# Editing a minibinder against a DUF4180 domain-containing protein

A tyrosine on a helix, with its broad ring and polar tip, is the most distinctive residue of this site on the target, a DUF4180 domain-containing protein from a Bacteroidales bacterium. Nearby lie the target's first strand and several loops.

Target sequence: MFIIHPVDPSGNIAELRPGTGTIRSAEDAVDILGNASYANCTKVIIHSASFATGFFDLRTGLAGDILQKFSNYRMRLAIVGDFSHLKSRSWRDFIRESNRGKMVCFMPTVEEAISVLIK

Starting minibinder, 92 residues: SDDDDVNIKISVDKNGKGLDLNGPFKEVKNKGASASVSISDDDDDDLLNVEIEVGKDGKIKTMKREILKSKLNTPAFKKLLKAQIRKLFKAQ

Modelled complex:
């Protein structure tokens, strides 16, 4: 179930409730994208705890596969959580480059994610 | 264009009792079609449950969402409700 943040005219935001390990594959991402589109949203917030553990190991390719689906659907994504435990240079570079773009961002709070998504 | 003429009936419930949002709400009754929105508080501090029900010729379709209490009376939310009701009618 989504929490909907109505934001007119910049497009509505679907926030997926926090959960552990519910997003395990690119196909799970496609289901989320379809449901968000049906809810008249063009932007999605996902809490970091909702991703399977392999998402945060860049060597698995899971993050790339999932984020490619959001790009293909032209959906903006904000991932909300505490990322301080991701100390690898690969993750720091990935987060920095993602936050410079517009397709995916990593934010500490839902409020900050909304603020970035409405720009 | 017939979706644009649909008036929405809003029913509000908080823990089995309605929230006092009463203004005149007109029930939508086109022949064979109806739409209603039920809003309830399920004890989450900032969230309301929004249930949208559309019916046509005895067939009912329901959609459930959550929103912040602060967004209930915003133009953006009202526009979203209208769009979601249109989608539910087209899905029938």
């Amino acid at each position: 179930m989504f929490i909907i943040h109505p934001v007119d005219p910049s497009g509505n935001i679907a926030e997926l409730r926090p959960g552990t390990g519910t997003i395990r594959s690119a196909e799970d991402a496609v289901d989320i994208l379809g449901n968000a589109s049906y809810a008249n949203c063009t932007k999605v917030i996902i809490h970091s705890a909702s991703f399977a553990t392999g998402f945060f190991d860049l060597r698995t390719g899971l993050a790339g596969d999932i984020l490619q689906k959001f790009s293909n659907y032209r959906m903006r994504l904000a991932i909300v959580g505490d990322f301080s435990h991701l100390k690898s240079r690969s993750w720091r570079d990935f987060i920095r480059e993602s936050n410079r773009g517009k397709m995916v961002c990593f934010m500490p709070t839902v409020e900050e994610a909304i603020s970035v998504l409405i720009k | 264009s017939d979706d644009d003429d649909v008036n929405i009936k809003i029913s509000v419930d908080k823990n089995g009792k309605g929230l006092d949002l009463n203004g005149p709400f007109k029930e939508v009754k086109n022949k064979g079609a109806s739409a209603s929105v039920s809003i309830s508080d399920d004890d989450d501090d900032d969230l309301l449950n929004v249930e949208i029900e559309v019916g046509k010729d005895g067939k009912i379709k329901t959609m459930k969402r959550e929103i912040l209490k602060s967004k209930l009376n915003t133009p953006a939310f009202k526009k979203l409700l209208k769009a979601q009701i249109r989608k539910l009618f087209k899905a029938q």

Every structure and outcome here comes from computation, and none from a measurement of binding. Each mutant is made from the running best, initially the starting design, and compared with it.

Mutant 1. The edits p.Phe77Tyr + p.Leu80Ile + p.Gln84Ser fall in the binder's helix. The starting design has no reliable placement on the target, so its residues have no assignable contacts. Under these edits, predicted affinity moves downward. The mutant adds a ring hydroxyl, shifts a branch point and shortens a polar side chain, but it cannot be placed reliably either.

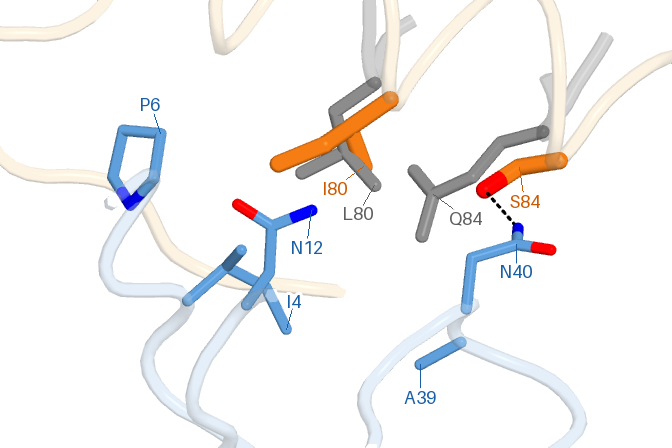
Binder edits p.Leu80Ile + p.Gln84Ser, with old side chains gray, new ones orange, and target Ile4, Pro6, Asn12, Ala39 and Asn40 blue. These views use one predicted model apiece and draw its polar contacts as dashes; some don't hold up in repeat predictions, and the text doesn't count them.

Mutant 2. The edits p.Phe77Val + p.Ala83Thr + p.Lys87Ile put beta-branched residues at three helix positions with no known partners. This variant is predicted to be a weaker binder than the running best. Its placement stays uncertain. Branching beside the backbone tends to strain helices, which may contribute.

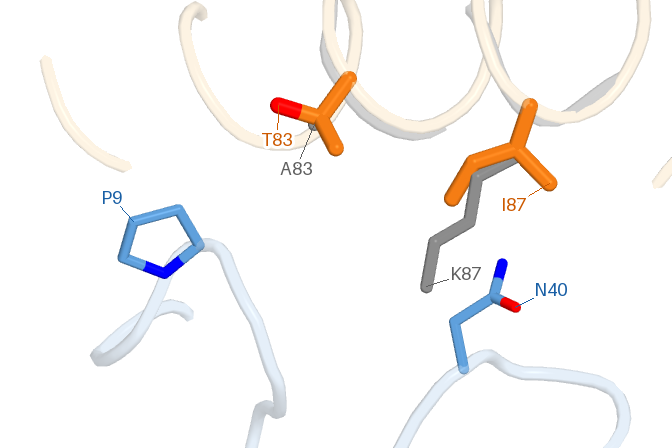
An overlay of p.Ala83Thr + p.Lys87Ile, with target Pro9 and Asn40.

Mutant 3. The edit p.Lys79Pro replaces a helix lysine whose contacts are undefined. For this edit, modelled binding to the target is lower. No dependable interface appears. Proline lacks the backbone hydrogen that a helix needs for hydrogen bonding, so local distortion is plausible.

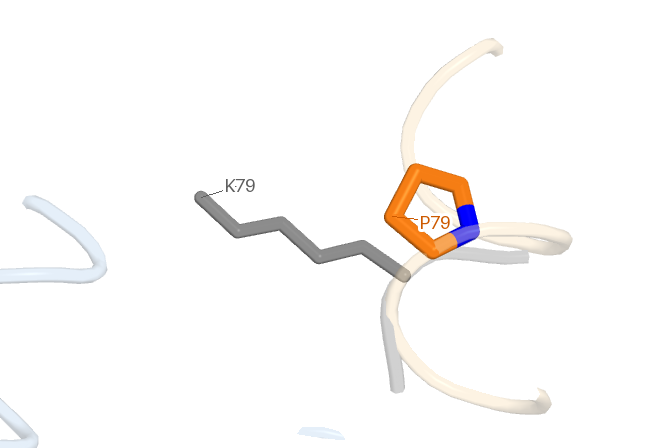
An overlay of p.Lys79Pro, with no target residue near enough to draw.

Mutant 4. The edits p.Lys79Tyr + p.Ala83Ser + p.Gln84His bring two rings and a small hydroxyl to helix positions without established contacts. On the matter of these edits, computed binding suffers. The complex remains unresolved, leaving no contacts to explain the result.

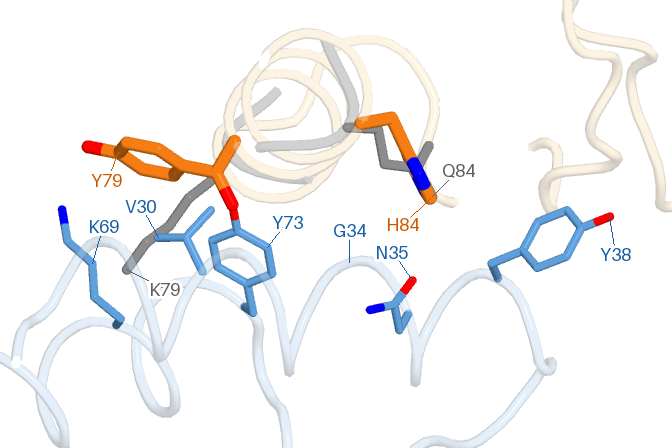
An overlay of p.Lys79Tyr + p.Gln84His, with target residues including Asn35, Tyr38, Lys69 and Tyr73.

Mutant 5. The edits p.Ala76Asn + p.Lys79Asn + p.Lys87His exchange an alanine and two lysines of the helix, partners unknown, for mostly neutral polar residues. The prediction: binding deteriorates versus the running best. The binder still has no settled position, and the three effects cannot be separated.

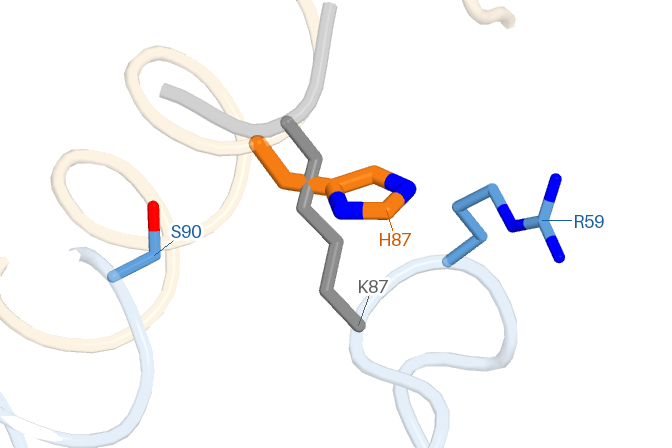
An overlay of p.Lys87His, with target Arg59 and Ser90.

Mutant 6. The edits p.Glu66Leu + p.Ala76Phe + p.Ala91Ile add hydrophobic surface to the binder's fifth strand and both ends of its helix, where contacts are undefined. With these installed, the design is expected to prove an inferior binder. No trustworthy docking emerges, suggesting that extra nonpolar area alone is not enough.

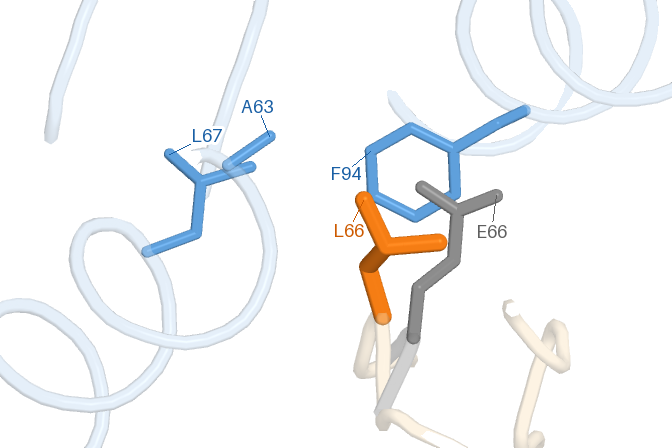
An overlay of p.Glu66Leu, with target Ala63, Leu67 and Phe94.

Mutant 7. The edits p.Leu80Lys + p.Gln84Glu + p.Lys87Arg line one helix face with charges, replacing residues with no assigned partners. Under these edits, modelled affinity moves downward. Placement remains doubtful. Charges are costly to bury, though no contacts confirm that explanation.

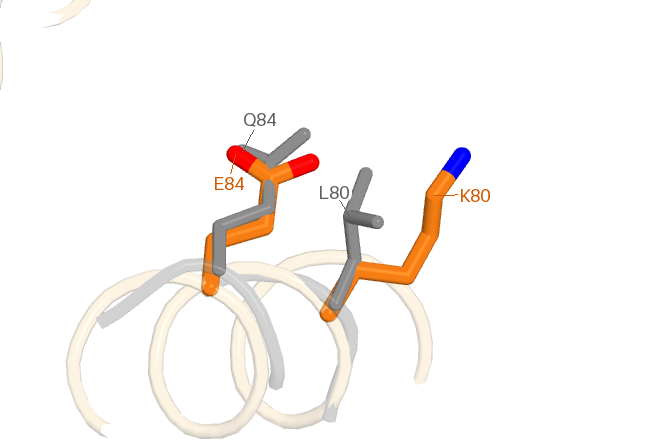
An overlay of p.Leu80Lys + p.Gln84Glu, with no target residue within drawing range.

Mutant 8. The edits p.Leu68Ile + p.Gln84Glu + p.Lys87Ser reshape a fifth-strand residue and make the helix more negative, again without known contacts to go on. This variant is a weaker predicted binder than the running best. It finds no convincing orientation, so the cause stays open.

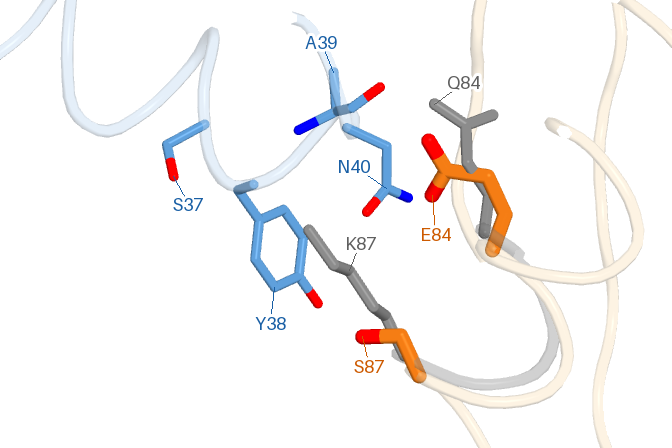
The edits p.Gln84Glu + p.Lys87Ser, with target Ser37, Tyr38, Ala39 and Asn40.

Mutant 9. The edits p.Ala76Ser + p.Gln84Glu + p.Lys87Arg place a hydroxyl, an acid and a larger base at helix positions whose partners are undetermined. For this set, computed binding is lower. There is still no reliable interface to read. Binder Glu84 recurs from mutants 7 and 8, but never alone, so it cannot take the blame.

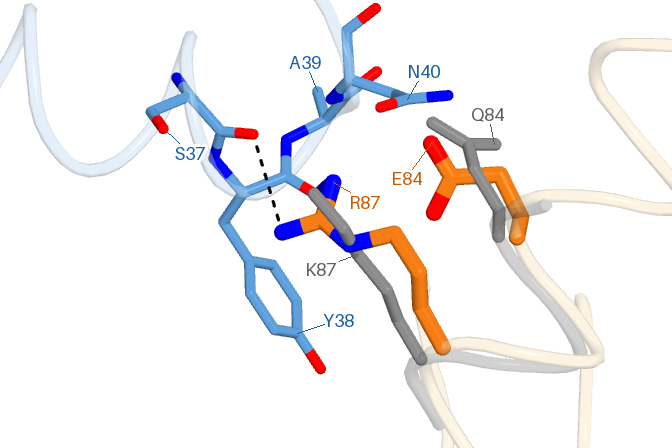
The edits p.Gln84Glu + p.Lys87Arg, with target Ser37, Tyr38, Ala39 and Asn40.

Mutant 10. The edit p.Lys87Thr shortens and neutralizes a helix residue with no assignable contacts. On the matter of this edit, predicted binding improves. The binder now takes a well-defined position, with its Thr87 resting against target Tyr38 and hydrogen bonding to target Asn40. Threonine probably suits this spot by offering both a methyl group for the ring and a hydroxyl for the amide. Isoleucine and serine each offer only one of those features, although their mutants carry other edits too. The edit is carried forward.

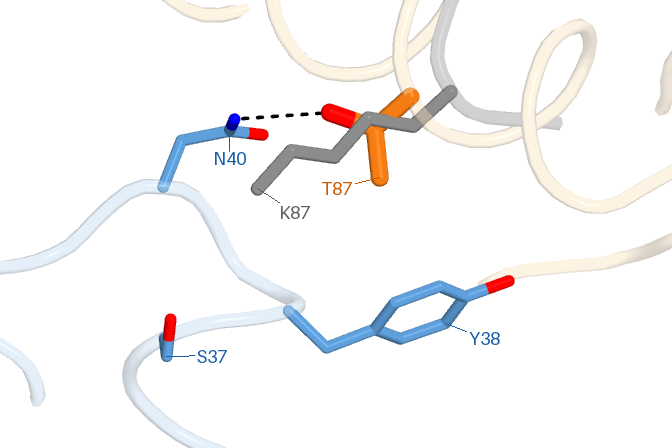
The edit p.Lys87Thr, with target Ser37, Tyr38 and Asn40.

Mutant 11. The edits p.Gly32Asp + p.Leu48Tyr + p.Glu66Leu alter a binder loop and the fourth and fifth strands. Binder Gly32 and Leu48 have no lasting target contacts. Binder Glu66 lies against target Met1, Ile3 and Arg17, forms a salt bridge with that arginine, and makes backbone hydrogen bonds with target Phe2 and Ile4. With these edits installed, the design is expected to prove a superior binder.

Binder Leu66 keeps the packing and backbone pairing, while Asp32 and Tyr48 make no lasting contact. Binder Asp42 takes over the salt bridge, binder Leu80 reaches target Asn12, and binder Ala76 leaves target Val7 and Asp8. Leucine may better match its nonpolar neighbours, but it also appears in the weaker mutant 6, so any benefit may depend on context. All three edits are kept, with none singled out.

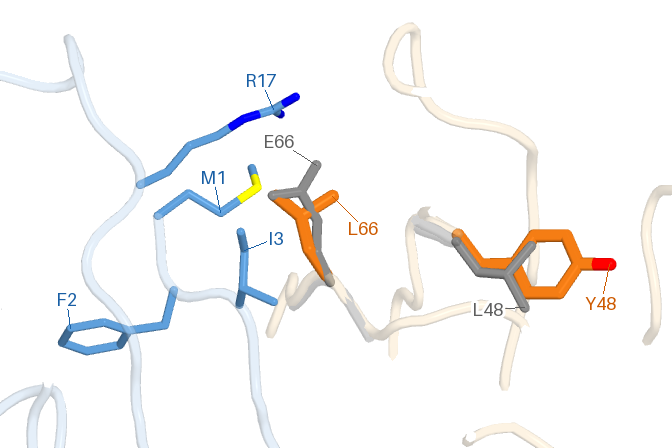
The edits p.Leu48Tyr + p.Glu66Leu, with target Met1, Phe2, Ile3 and Arg17.

Mutant 12. The edit p.Leu47Trp enlarges a fourth-strand residue that touches target Ile3. Under this edit, predicted affinity moves sharply downward. The binder can no longer be placed with confidence. The indole is probably too bulky for the space leucine occupies beside the paired strands.

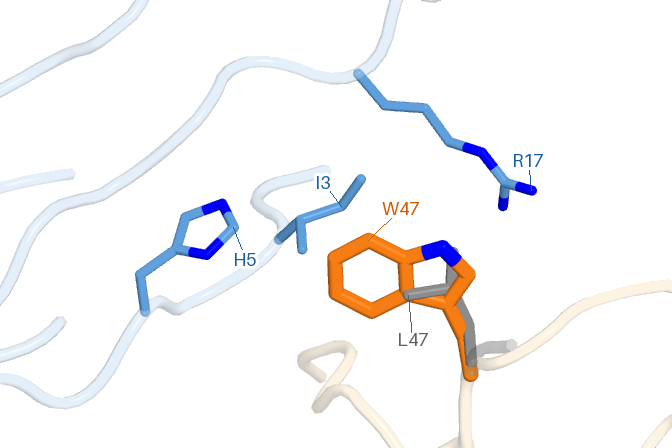
An overlay of p.Leu47Trp, with target Ile3, His5 and Arg17.

Mutant 13. The edits are p.Ile60Thr + p.Arg65Gln + p.Lys71Gln. In the binder's fifth strand, Ile60 has no persistent target contact and Arg65 touches target Ile4 and Ala39, while the binder's loop residue Lys71 leans on target Pro6. This variant is predicted to be a far stronger binder than the running best.

Binder Thr60 remains out of steady contact, Gln65 retains only target Ile4, and Gln71 just grazes target Pro6. These reduced contacts do not explain the gain. Removing positive charge might make the interface cheaper to bury, but no edit is isolated. All three are carried forward.

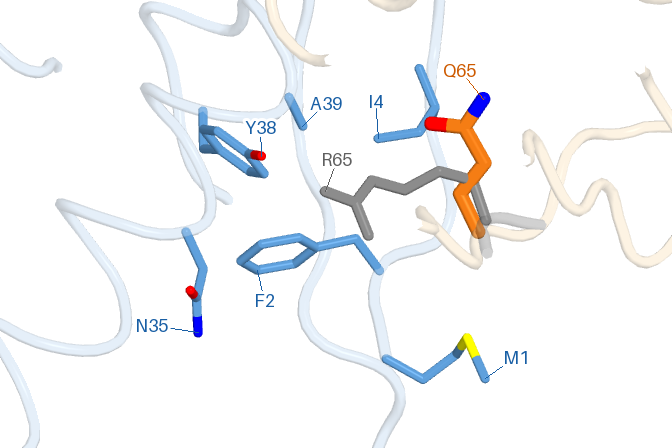
The edit p.Arg65Gln, with target residues including Phe2, Ile4, Tyr38 and Ala39.

Mutant 14. The edit p.Phe77Ile replaces a ring on the binder's helix that sits against target Pro6. For this edit, modelled binding is much lower. Binder Ile77 still reaches the proline, but binder Ile67 loses its contact with it. Aromatic faces pair well with proline rings, and phenylalanine's particular size and shape may hold this cluster together.

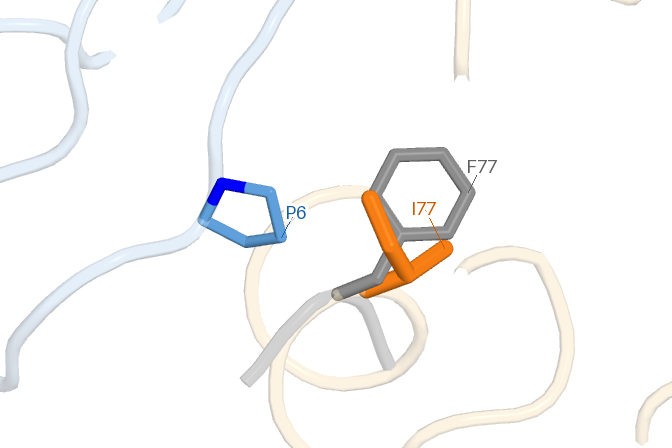
The edit p.Phe77Ile, with target Pro6.

Mutant 15. The edit p.Leu80Lys puts a charge at a helix position that contacts target Asn12 and Asn40. On the matter of this edit, computed binding suffers. Binder Lys80 touches target Ile4 and Asn40 and hydrogen bonds to the backbone of target Ala39 and Asn40. However, binder Lys79 loses its salt bridge to target Asp8, and binder Gln84 no longer nestles against target Ala39 and Asn40. The new bonds apparently fail to repay these losses and the cost of partly burying a charge.

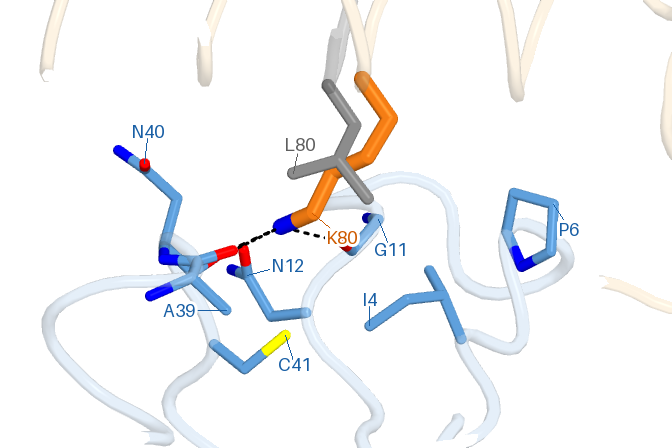
The edit p.Leu80Lys, with target residues including Ile4, Asn12, Ala39 and Asn40.

Mutant 16. The edits p.Gln65Met + p.Phe77Trp + p.Ala83Ser change a strand residue and two helix residues, which touch target Ile4, Pro6 and Asn40 respectively. The prediction: binding deteriorates versus the running best. Binder Met65 keeps its partner, but Trp77 and Ser83 only brush theirs. Binder Leu80 shifts from target Asn12 and Asn40 to Pro6, and binder Gln84 loses its packing against target Asn40. The helix seems to sit less snugly, though the responsible edit is unclear.

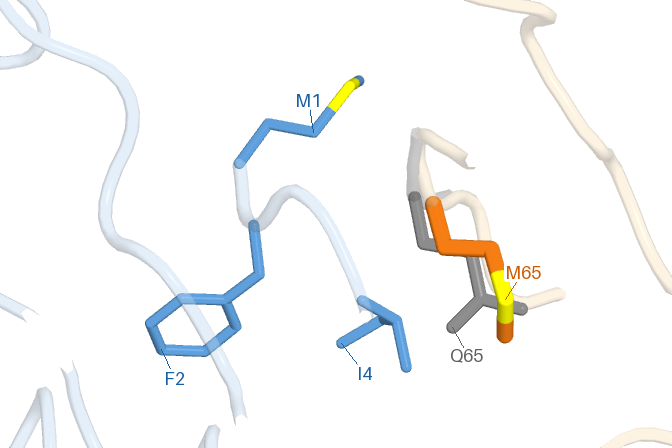
The edit p.Gln65Met, with target Met1, Phe2 and Ile4.

Mutant 17. The edit p.Ile67Trp enlarges a fifth-strand residue in contact with target Pro6. With it installed, the design is expected to prove a markedly inferior binder. Binder Trp67 spans target Ile4 and Pro6, but binder Phe77 loses that proline and binder Leu80 loses target Asn40. The large ring probably gains its contacts by crowding the helix aside.

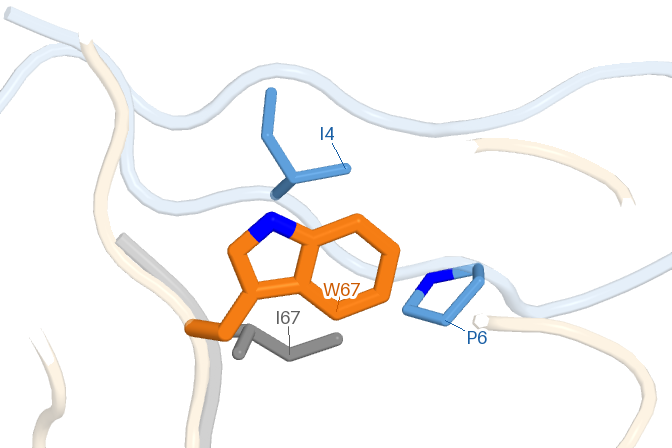
The edit p.Ile67Trp, with target Ile4 and Pro6.

Mutant 18. The edits are p.Asp44Glu + p.Phe77Asn + p.Leu88Arg. The binder's loop residue Asp44 skims target Arg17, while its helix residues Phe77 and Leu88 rest on target Pro6 and Tyr38 respectively. Under these edits, predicted affinity moves steeply downward. No reliable complex remains. Making two hydrophobic contact residues polar is a likely cause, although the individual effects are unknown.

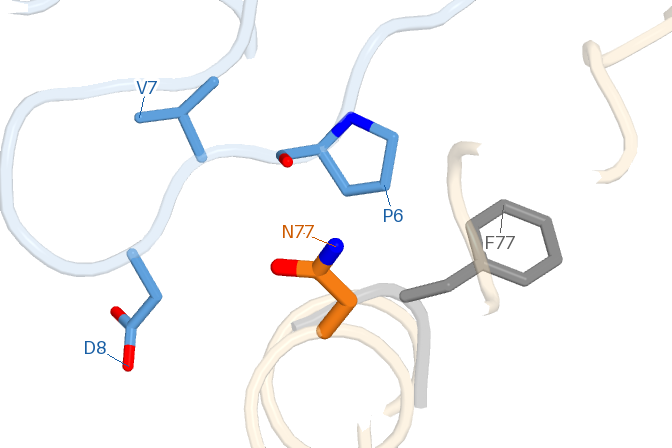
An overlay of p.Phe77Asn, with target Pro6, Val7 and Asp8.

The overall best is mutant 13, which carries p.Gly32Asp + p.Leu48Tyr + p.Ile60Thr + p.Arg65Gln + p.Glu66Leu + p.Lys71Gln + p.Lys87Thr. Its interface is confidently modelled, and its predicted binding is far better than that of the starting design.

Final sequence: SDDDDVNIKISVDKNGKGLDLNGPFKEVKNKDASASVSISDDDDDDLYNVEIEVGKDGKTKTMKQLILKSQLNTPAFKKLLKAQIRTLFKAQ

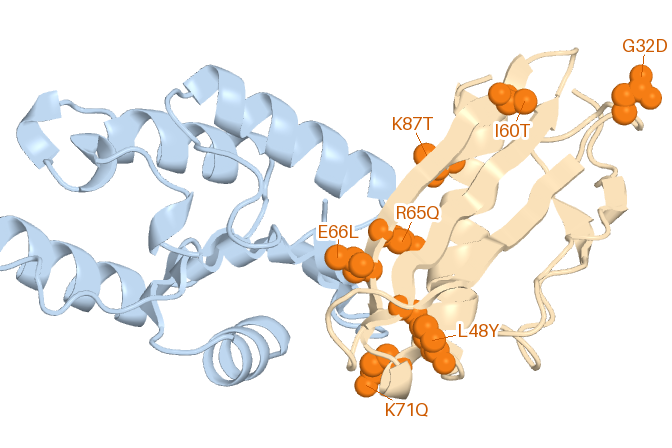
The whole final complex, with the target pale blue, the binder pale orange and the side chains that differ from the start as orange spheres.

Against this target, the predictions favor a binder that pairs one strand with the target's first strand and lays a helix alongside. Binder position 66 supplies backbone hydrogen bonds to target Phe2 and Ile4, and leucine there fits against target Met1 and Ile3. Medium-sized aliphatic side chains suit binder positions 47 and 67, facing target Ile3 and Pro6 respectively. Neutral glutamine at binder position 65 meets target Ile4, though it, like Leu66, is supported only as part of a group of edits.

On the binder's helix, the predictions favor phenylalanine at 77 against target Pro6, leucine at 80 beside target Asn12 and Asn40, and, most clearly, threonine at 87 against target Tyr38 and Asn40. Binder Gln84 hydrogen bonds to the backbone of target Ala39, the small binder Ala83 fits against target Asn40, and the nonpolar binder Leu88 and Ala91 flank the target's tyrosine. Binder Asp42 and Lys79 provide complementary charges for target Arg17 and Asp8.

The predictions disfavor tryptophan at binder positions 47 and 67, replacing the phenylalanine at 77, lysine at 80 and proline at 79. They also warn against judging a side chain by its own new contacts, since these can come at the expense of its neighbours' contacts.